Fitting a minibinder to a Streptomyces MarR family regulator

A tryptophan on a strand, with several arginines nearby, is the most distinctive residue of this site on a MarR family transcriptional regulator from Streptomyces. Beside it runs a helical surface of leucines, small residues and more arginines. The binder has 63 residues and consists of two helices joined by a loop.

Target sequence: MDERARASVHGWVLAADVLAMKQQVRRLADRGLVEIAGREDRAELSAWEGTVVLWAARLSPAGHDLLLYARTRPRPGTAVDEPDAGRRLVKLLPSQMAALRLFLGLAGRLRVPVAAGLAEQARTARSDRGARRWLLYLTPEQMESVAYGFWLHRMTGSAMEANHFARDYGITHHPAPHRAPPASRQTSPREQP

Starting binder sequence: MSRAEDRYLNIVTFLEEKIKETREKIAEAEANGGDEDEIFDLKQYLFTLLKFFSGYKRAYRRQ

Predicted complex (target, then binder):
Amino acid sequence: MDERARASVHGWVLAADVLAMKQQVRRLADRGLVEIAGREDRAELSAWEGTVVLWAARLSPAGHDLLLYARTRPRPGTAVDEPDAGRRLVKLLPSQMAALRLFLGLAGRLRVPVAAGLAEQARTARSDRGARRWLLYLTPEQMESVAYGFWLHRMTGSAMEANHFARDYGITHHPAPHRAPPASRQTSPREQP
Amino acid sequence: MSRAEDRYLNIVTFLEEKIKETREKIAEAEANGGDEDEIFDLKQYLFTLLKFFSGYKRAYRRQ
């Protein structure tokens, strides 16, 4: 039985099937693209497999979305998110608005949900004529969703949209490290199923 | 048809429809003396769609 058949049943790739790629899987997990199975997931997988599962991984929702955009590797973001109590005026360049429109057009095919109301804001946005800017009034959640779309857009070979957004608004999508501790670092014999 | 082929065709169909729609909007705006800033924005979107479409087809062919 190959790893692809098992993955189609429970969605995880097991250590026996990815040993040679362990370093690459770890790097992807650090970039938020892969999830590494935590203790609870490994216990369930061990019961399902009928043997002890010491390590497993799968694509995160962001990893799946990135493959849809499937190009070069994204660069990690470095900007600090700013908390915001309400809507901010956000001015987008024409290239940023184009990237946002593509992101919203693909929304039904992405696994990470687009922030509520963002499509409406983009559809009703007004143009600031002489400045060639689009004017949107975005909540913090909507701004984070925009940053995510621009982060995905880096896969097309264009980082300008994300970089300008980070410069102007201090918001960059940071691919969060996998939430669960890395399974290979925290294995405990007493906690195996 | 495999599920991977179904997903590919779904996305390609979406992109082809949006490219066609955007080209038609540009042509209509140019023919009717439309706003130059609107035409510029439509062309930016068209460029973005075309770039993504080309990359998406290339990535699929490598599988």
């Amino acid at each position: 039985m190959d790893e692809r058949a098992r993955a189609s049943v429970h969605g995880w790739v097991l250590a026996a099937d990815v040993l040679a790629m362990k370093q690459q899987v770890r790097r992807l997990a650090d970039r938020g693209l892969v999830e590494i199975a935590g203790r609870e997931d490994r216990a369930e997988l061990s019961a399902w497999e009928g043997t002890v599962v010491l390590w497993a991984a799968r694509l995160s929702p962001a990893g799946h979305d990135l493959l849809l955009y499937a190009r070069t590797r994204p660069r990690p973001g470095t900007a600090v998110d700013e908390p915001d109590a309400g809507r901010r005026l956000v001015k987008l360049l024409p290239s940023q608005m184009a990237a946002l429109r593509l992101f919203l057009g693909l929304a039904g095919r992405l696994r990470v949900p687009v922030a509520a109301g963002l499509a409406e804001q983009a559809r009703t946005a007004r143009s600031d004529r002489g400045a060639r800017r689009w004017l949107l009034y975005l909540t913090p959640e909507q701004m984070e969703s925009v940053a995510y779309g621009f982060w995905l857009h880096r896969m097309t070979g264009s980082a300008m949209e994300a970089n300008h957004f980070a410069r102007d608004y201090g918001i960059t999508h940071h691919p969060a490290p996998h939430r669960a501790p890395p399974a290979s670092r925290q294995t405990s014999p007493r906690e195996q199923p | 048809m495999s599920r991977a082929e179904d997903r590919y065709l779904n996305i390609v169909t979406f992109l082809e429809e949006k490219i066609k729609e955007t080209r038609e909007k540009i042509a209509e705006a140019e023919a009717n003396g439309g706003d130059e800033d609107e035409i510029f924005d439509l062309k930016q979107y068209l460029f973005t769609l075309l770039k993504f479409f080309s990359g998406y087809k290339r990535a699929y062919r490598r599988q």

At the start, the binder's first helix lays F14 against target G105, L106 and R109, and its loop residue D35 forms a salt bridge with target R129. Its second helix stretches from target R132 and W134, past P94 and A98, to L102 and T156.

Every gain, loss and tie described here is a computational estimate, as is every structure, and none is measured. Each step changes the incumbent, meaning the best binder so far, and is judged against it.

Step 1. What happens with F14L, in the first helix?

Result: Predicted binding is far weaker, and the starting design stays. The phenylalanine lies across target G105, L106 and R109, whereas the leucine variant cannot be placed reliably. Glycine has no side chain, so a flat ring probably covers this patch better than a smaller, branched group can.

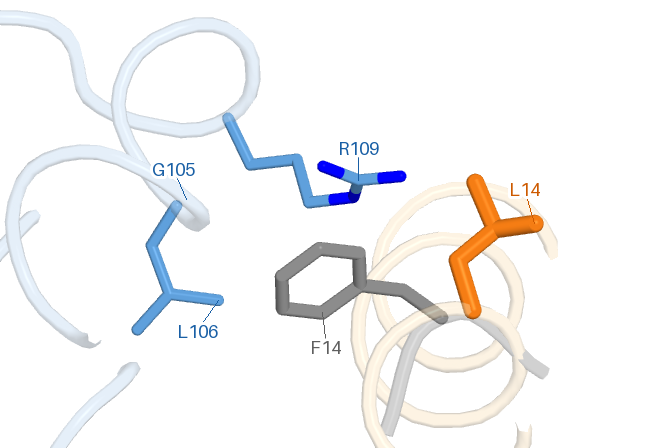
F14L is laid onto the earlier design's pose, with the old side chain in gray, the new one in orange and target G105, L106 and R109 in blue. Only one of the repeated predictions is pictured each time, with dashes for its possible hydrogen bonds; only those that persist from model to model count as bonds in the text.

Step 2. How does the same swap fare in the second helix, as F52L?

Result: Predicted affinity decreases sharply, so the change is dropped. Binder F52 nestles against target Y69, L102 and L106, and with leucine no trustworthy arrangement emerges. Both side chains are hydrophobic, which suggests that the ring's size or shape matters.

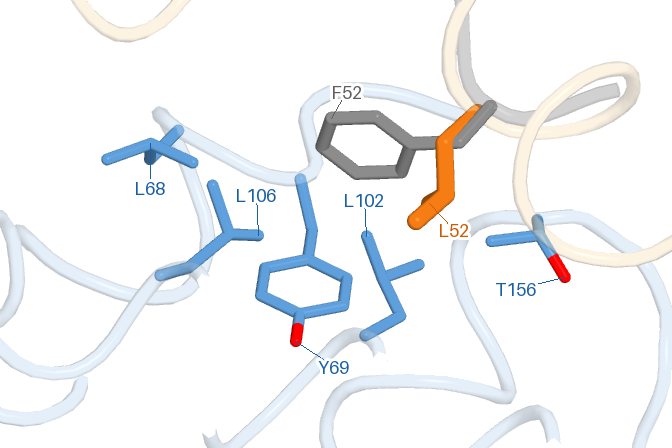
F52L is overlaid on the earlier pose, near target Y69, L102 and L106.

Step 3. What does D37W do, early in the second helix?

Result: Predicted binding is far stronger, and this design becomes the incumbent. The aspartate forms a salt bridge with target R132, while the tryptophan spreads over target S127, R132 and W134. Binder D41 also gains a salt bridge to target R101, although binder F40 loses touch with target R132. An indole can lie against both an arginine and another ring, and that broad contact plausibly outweighs an exposed charge pair.

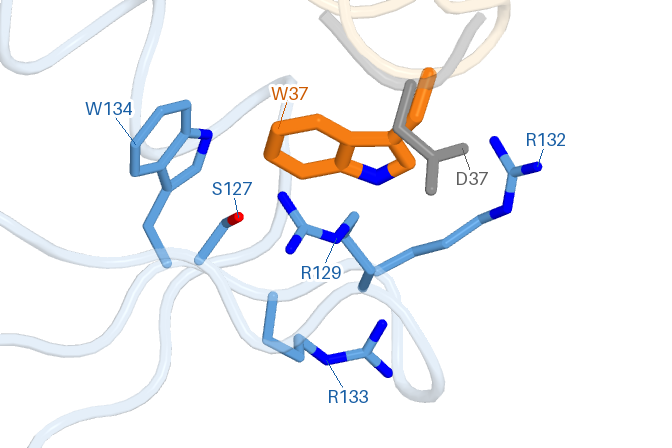
D37W is shown with target S127, R129, R132 and W134.

Step 4. What comes of L15F/T48A/R62S, spanning both helices?

Result: The variant is inferior by the score and is set aside. Binder L15 only grazes target L102, and F15 presses against both L102 and L106. Shortening binder T48, however, loosens its contact with target A98 and L102. Position 62 stays off the interface. With three changes together, the loss cannot be assigned to any one.

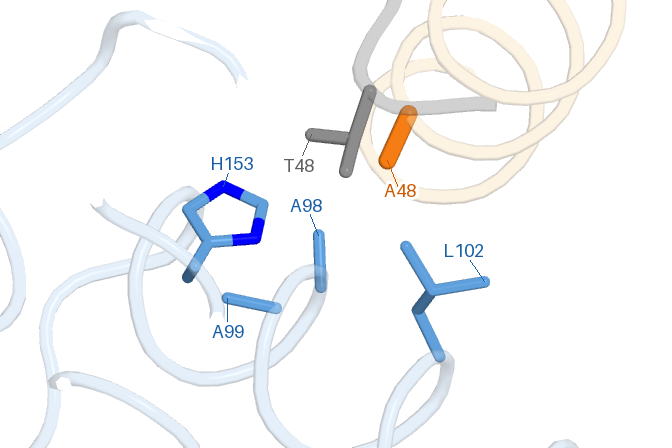
T48A is shown with target A98, A99, L102 and H153.

Step 5. How does A59I, late in the second helix, compare?

Result: Predicted affinity decreases, and the incumbent stands. The alanine just brushes target A70, while the isoleucine rests against target R71. Binder F52 also reaches target T156, and binder Y56 gains a hydrogen bond to the backbone of target L68. These added contacts do not explain the decline.

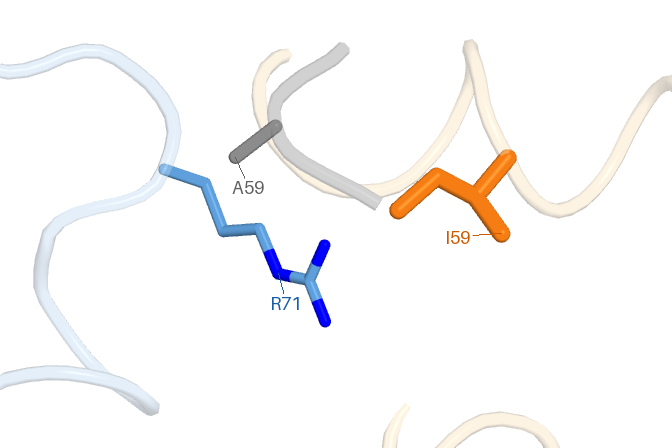
A59I appears beside target R71, with the old binder laid onto the new pose.

Step 6. What follows from W37M/A59P, at opposite ends of the second helix?

Result: Predicted binding is much weaker, and neither change is kept. Methionine meets target R129 and R132 but gives up the tryptophan's contacts with S127 and W134. The bridge from binder D41 to target R101 also goes. Proline makes no lasting contact and tends to disrupt helices, so either change could be responsible.

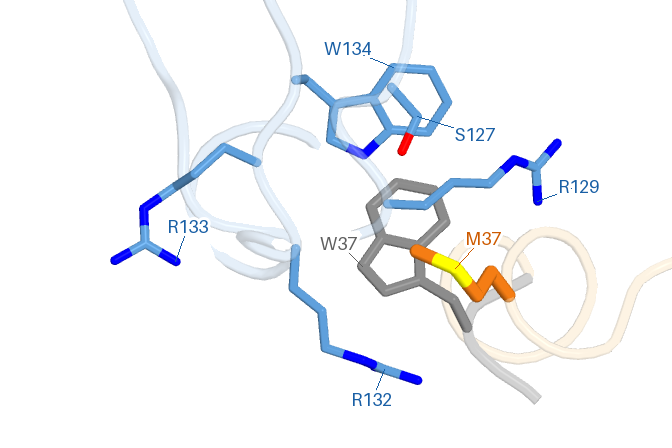
W37M is shown with target S127, R129, R132 and W134.

Step 7. What about D41G/A59I, both in the second helix?

Result: By the score, the pair is inferior and is discarded. Binder D41 pairs with target R101 and both leans on and hydrogen-bonds to target W134, while glycine keeps only a faint contact with R101. Binder I59 finds no regular partner. Losing the aspartate's contacts is a plausible cost, but A59I alone was already unfavorable.

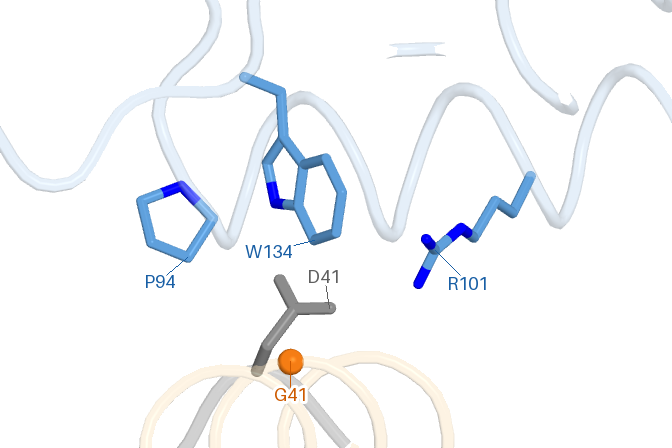
D41G is shown with target P94, R101 and W134.

Step 8. What is the effect of R3E/D41N, one change in each helix?

Result: Predicted affinity increases, and both changes join D37W in the incumbent. Asparagine loses the salt bridge to target R101 but preserves the hydrogen bond and close contact with target W134. Binder W37 now reaches target P94 and hydrogen-bonds to target S127. Position 3 has no consistent contact before or after, though a more negative binder may suit this arginine-rich site. Neither change can be credited alone.

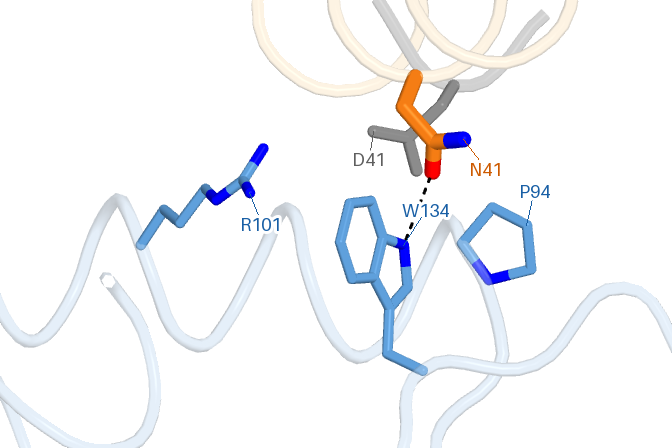
D41N is shown with target P94, R101 and W134.

Step 9. How does the first helix respond to a larger ring, F14W?

Result: Predicted binding is essentially unchanged, so F14 stays. Tryptophan keeps the contacts with target G105, L106 and R109 and adds L102. Taken with F14L, this suggests that the patch favors an aromatic ring and that phenylalanine is large enough.

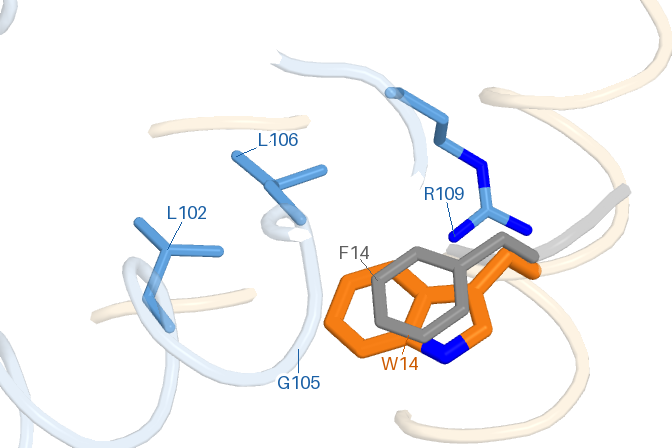
F14W is shown with target L102, G105, L106 and R109.

Step 10. What does A59L do in the second helix?

Result: The two designs are about level by the score, and alanine is retained. A glancing contact with target R71 gives way to an equally light one with target M155. The binder settles differently, its I11 trading target R109 for L106 and L110, with no evident net benefit.

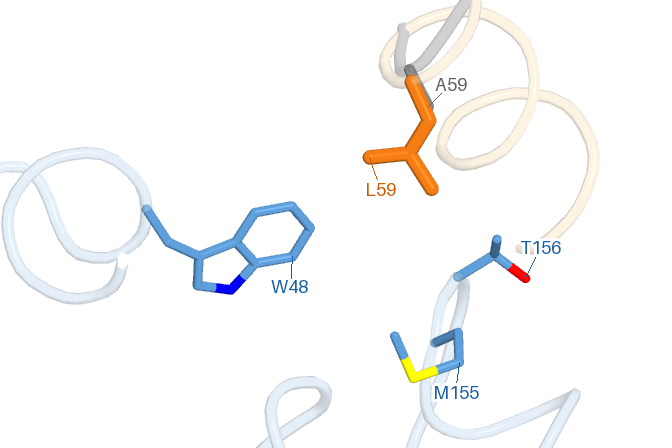
A59L appears near target W48, M155 and T156, with the old binder laid onto the new pose.

Step 11. How does F40H/K51T/R62S, along the second helix, turn out?

Result: Predicted affinity holds roughly steady, and the incumbent remains. Histidine sits against target P94 as phenylalanine does, position 51 still only skims target T156, and position 62 still has no partner. A new salt bridge from binder E36 to target R132 brings no overall gain.

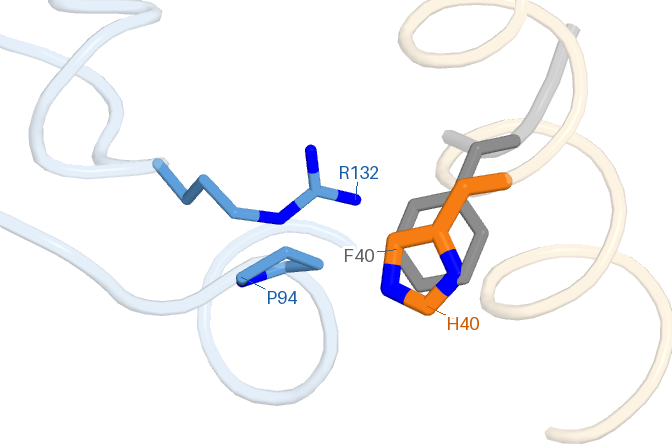
F40H is shown with target P94 and R132.

Step 12. What happens with I11V/D35E, in the first helix and the loop?

Result: There is no clear difference in predicted binding, and the pair is left behind. The smaller valine keeps contact with target R109 but loses target L68. Glutamate preserves the salt bridge to target R129, so either acid seems to serve there.

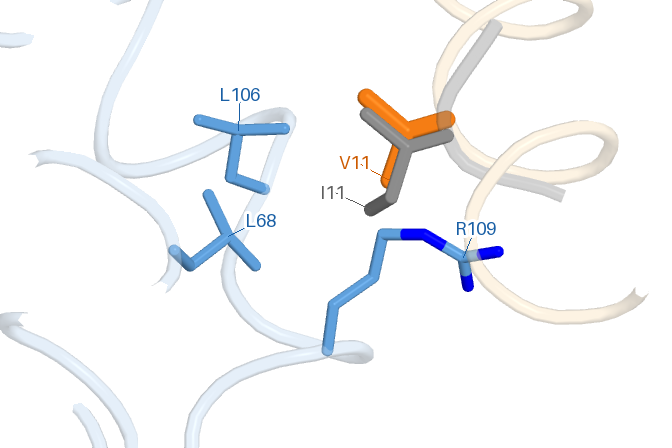
I11V is shown with target L68, L106 and R109.

Step 13. Where does F40W/L49I/G55S, all in the second helix, leave the design?

Result: It roughly ties by the score and is not adopted. Tryptophan covers target P94, as phenylalanine and histidine do. Position 49 loses its slight contact with target L102, while S55 brushes target Y69 and A70 as well as the R71 that glycine approaches.

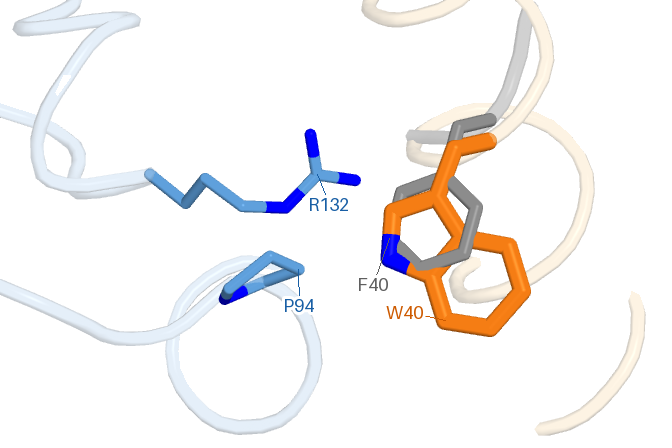
F40W is shown with target P94 and R132.

Step 14. What comes of A4T/T48A/L49A, spanning both helices?

Result: Predicted binding is stronger, and all three changes enter the incumbent. Position 4 stays clear of the target, and position 49 still only grazes target L102. Where binder T48 presses on target A98 and L102, A48 lightly meets those two along with H153 and T156.

The binder also repositions. Its E3 forms a salt bridge with target R111, its N10 leans on target R109 and its I11 reaches target L110, while its F52 leaves target Y69. Smaller side chains may permit this new seating, but no change is isolated, and T48A was also part of the inferior design in step 4.

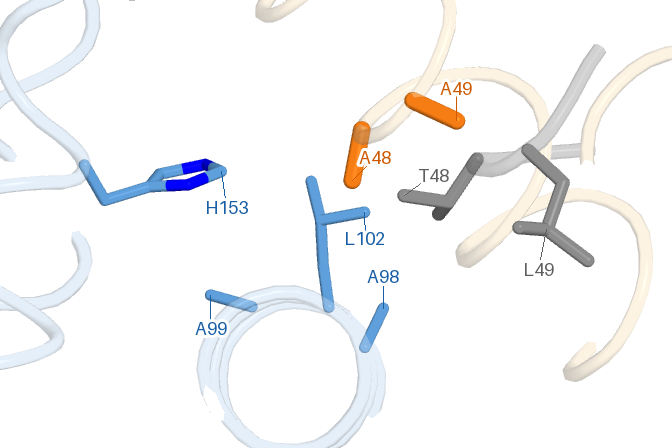
T48A/L49A is shown with target A98, A99, L102 and H153.

Step 15. What does R62N do, near the binder's C terminus?

Result: Predicted affinity is about the same, so R62 stays. The binder moves on the target, but neither side chain makes a persistent contact, which fits the neutral outcome.

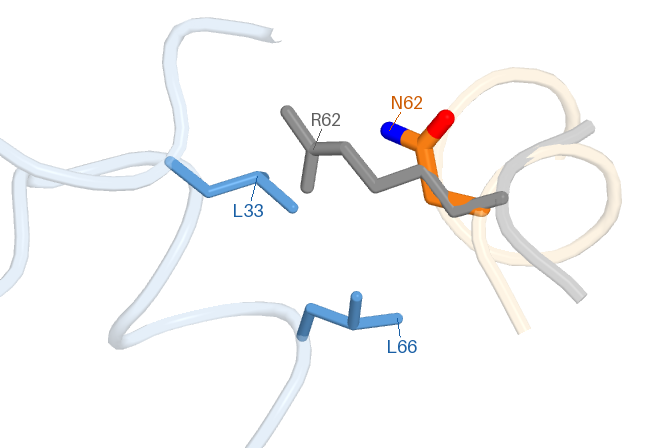
R62N appears with target L33 and L66, with the old binder laid onto the new pose.

Step 16. How does A59I fare on the present incumbent?

Result: Predicted binding hardly differs, and the change is not kept. Alanine has no stable contact, whereas isoleucine meets target M155 as the binder adjusts its position. The same change was unfavorable in step 5, so its effect appears to depend on the rest of the design.

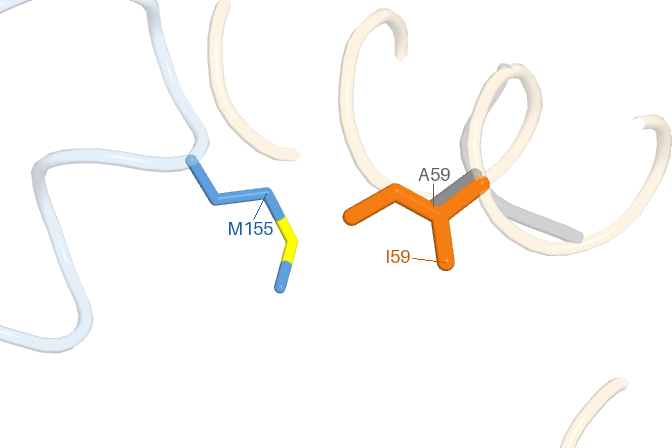
A59I appears beside target M155, with the old binder laid onto the new pose.

The best design overall comes from step 14 and carries R3E/A4T/D37W/D41N/T48A/L49A. Its predicted binding is far stronger than that of the start, and its interface is modelled with confidence.

Final binder sequence: MSETEDRYLNIVTFLEEKIKETREKIAEAEANGGDEWEIFNLKQYLFAALKFFSGYKRAYRRQ

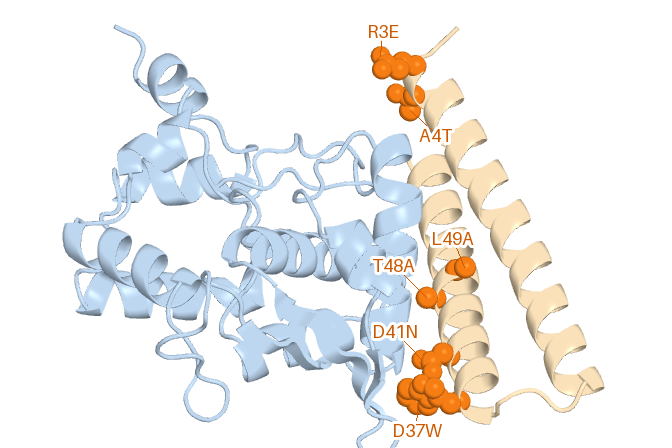
The whole final complex shows the target in pale blue, the binder in pale orange and the side chains that differ from the start as orange spheres.

The predictions favor a binder built around three aromatic positions. Tryptophan at 37 covers the target surface around S127, R132 and W134 and gives the only large gain. Phenylalanine or tryptophan at 14 lies over target G105, L106 and R109, and phenylalanine at 52 meets target L102 and L106.

In support, the favored design has a side chain at 41 that hydrogen-bonds to target W134, and acids at 35 and 3 facing target R129 and R111. It also has alanines at 48 and 49, although the separate value of these supporting features is untested. Position 40 accepts several rings against target P94, and changes at 59 and 62 show no benefit. The predictions argue against leucine at 14 or 52 and, less certainly because they came with other changes, against methionine at 37, glycine at 41 and proline at 59.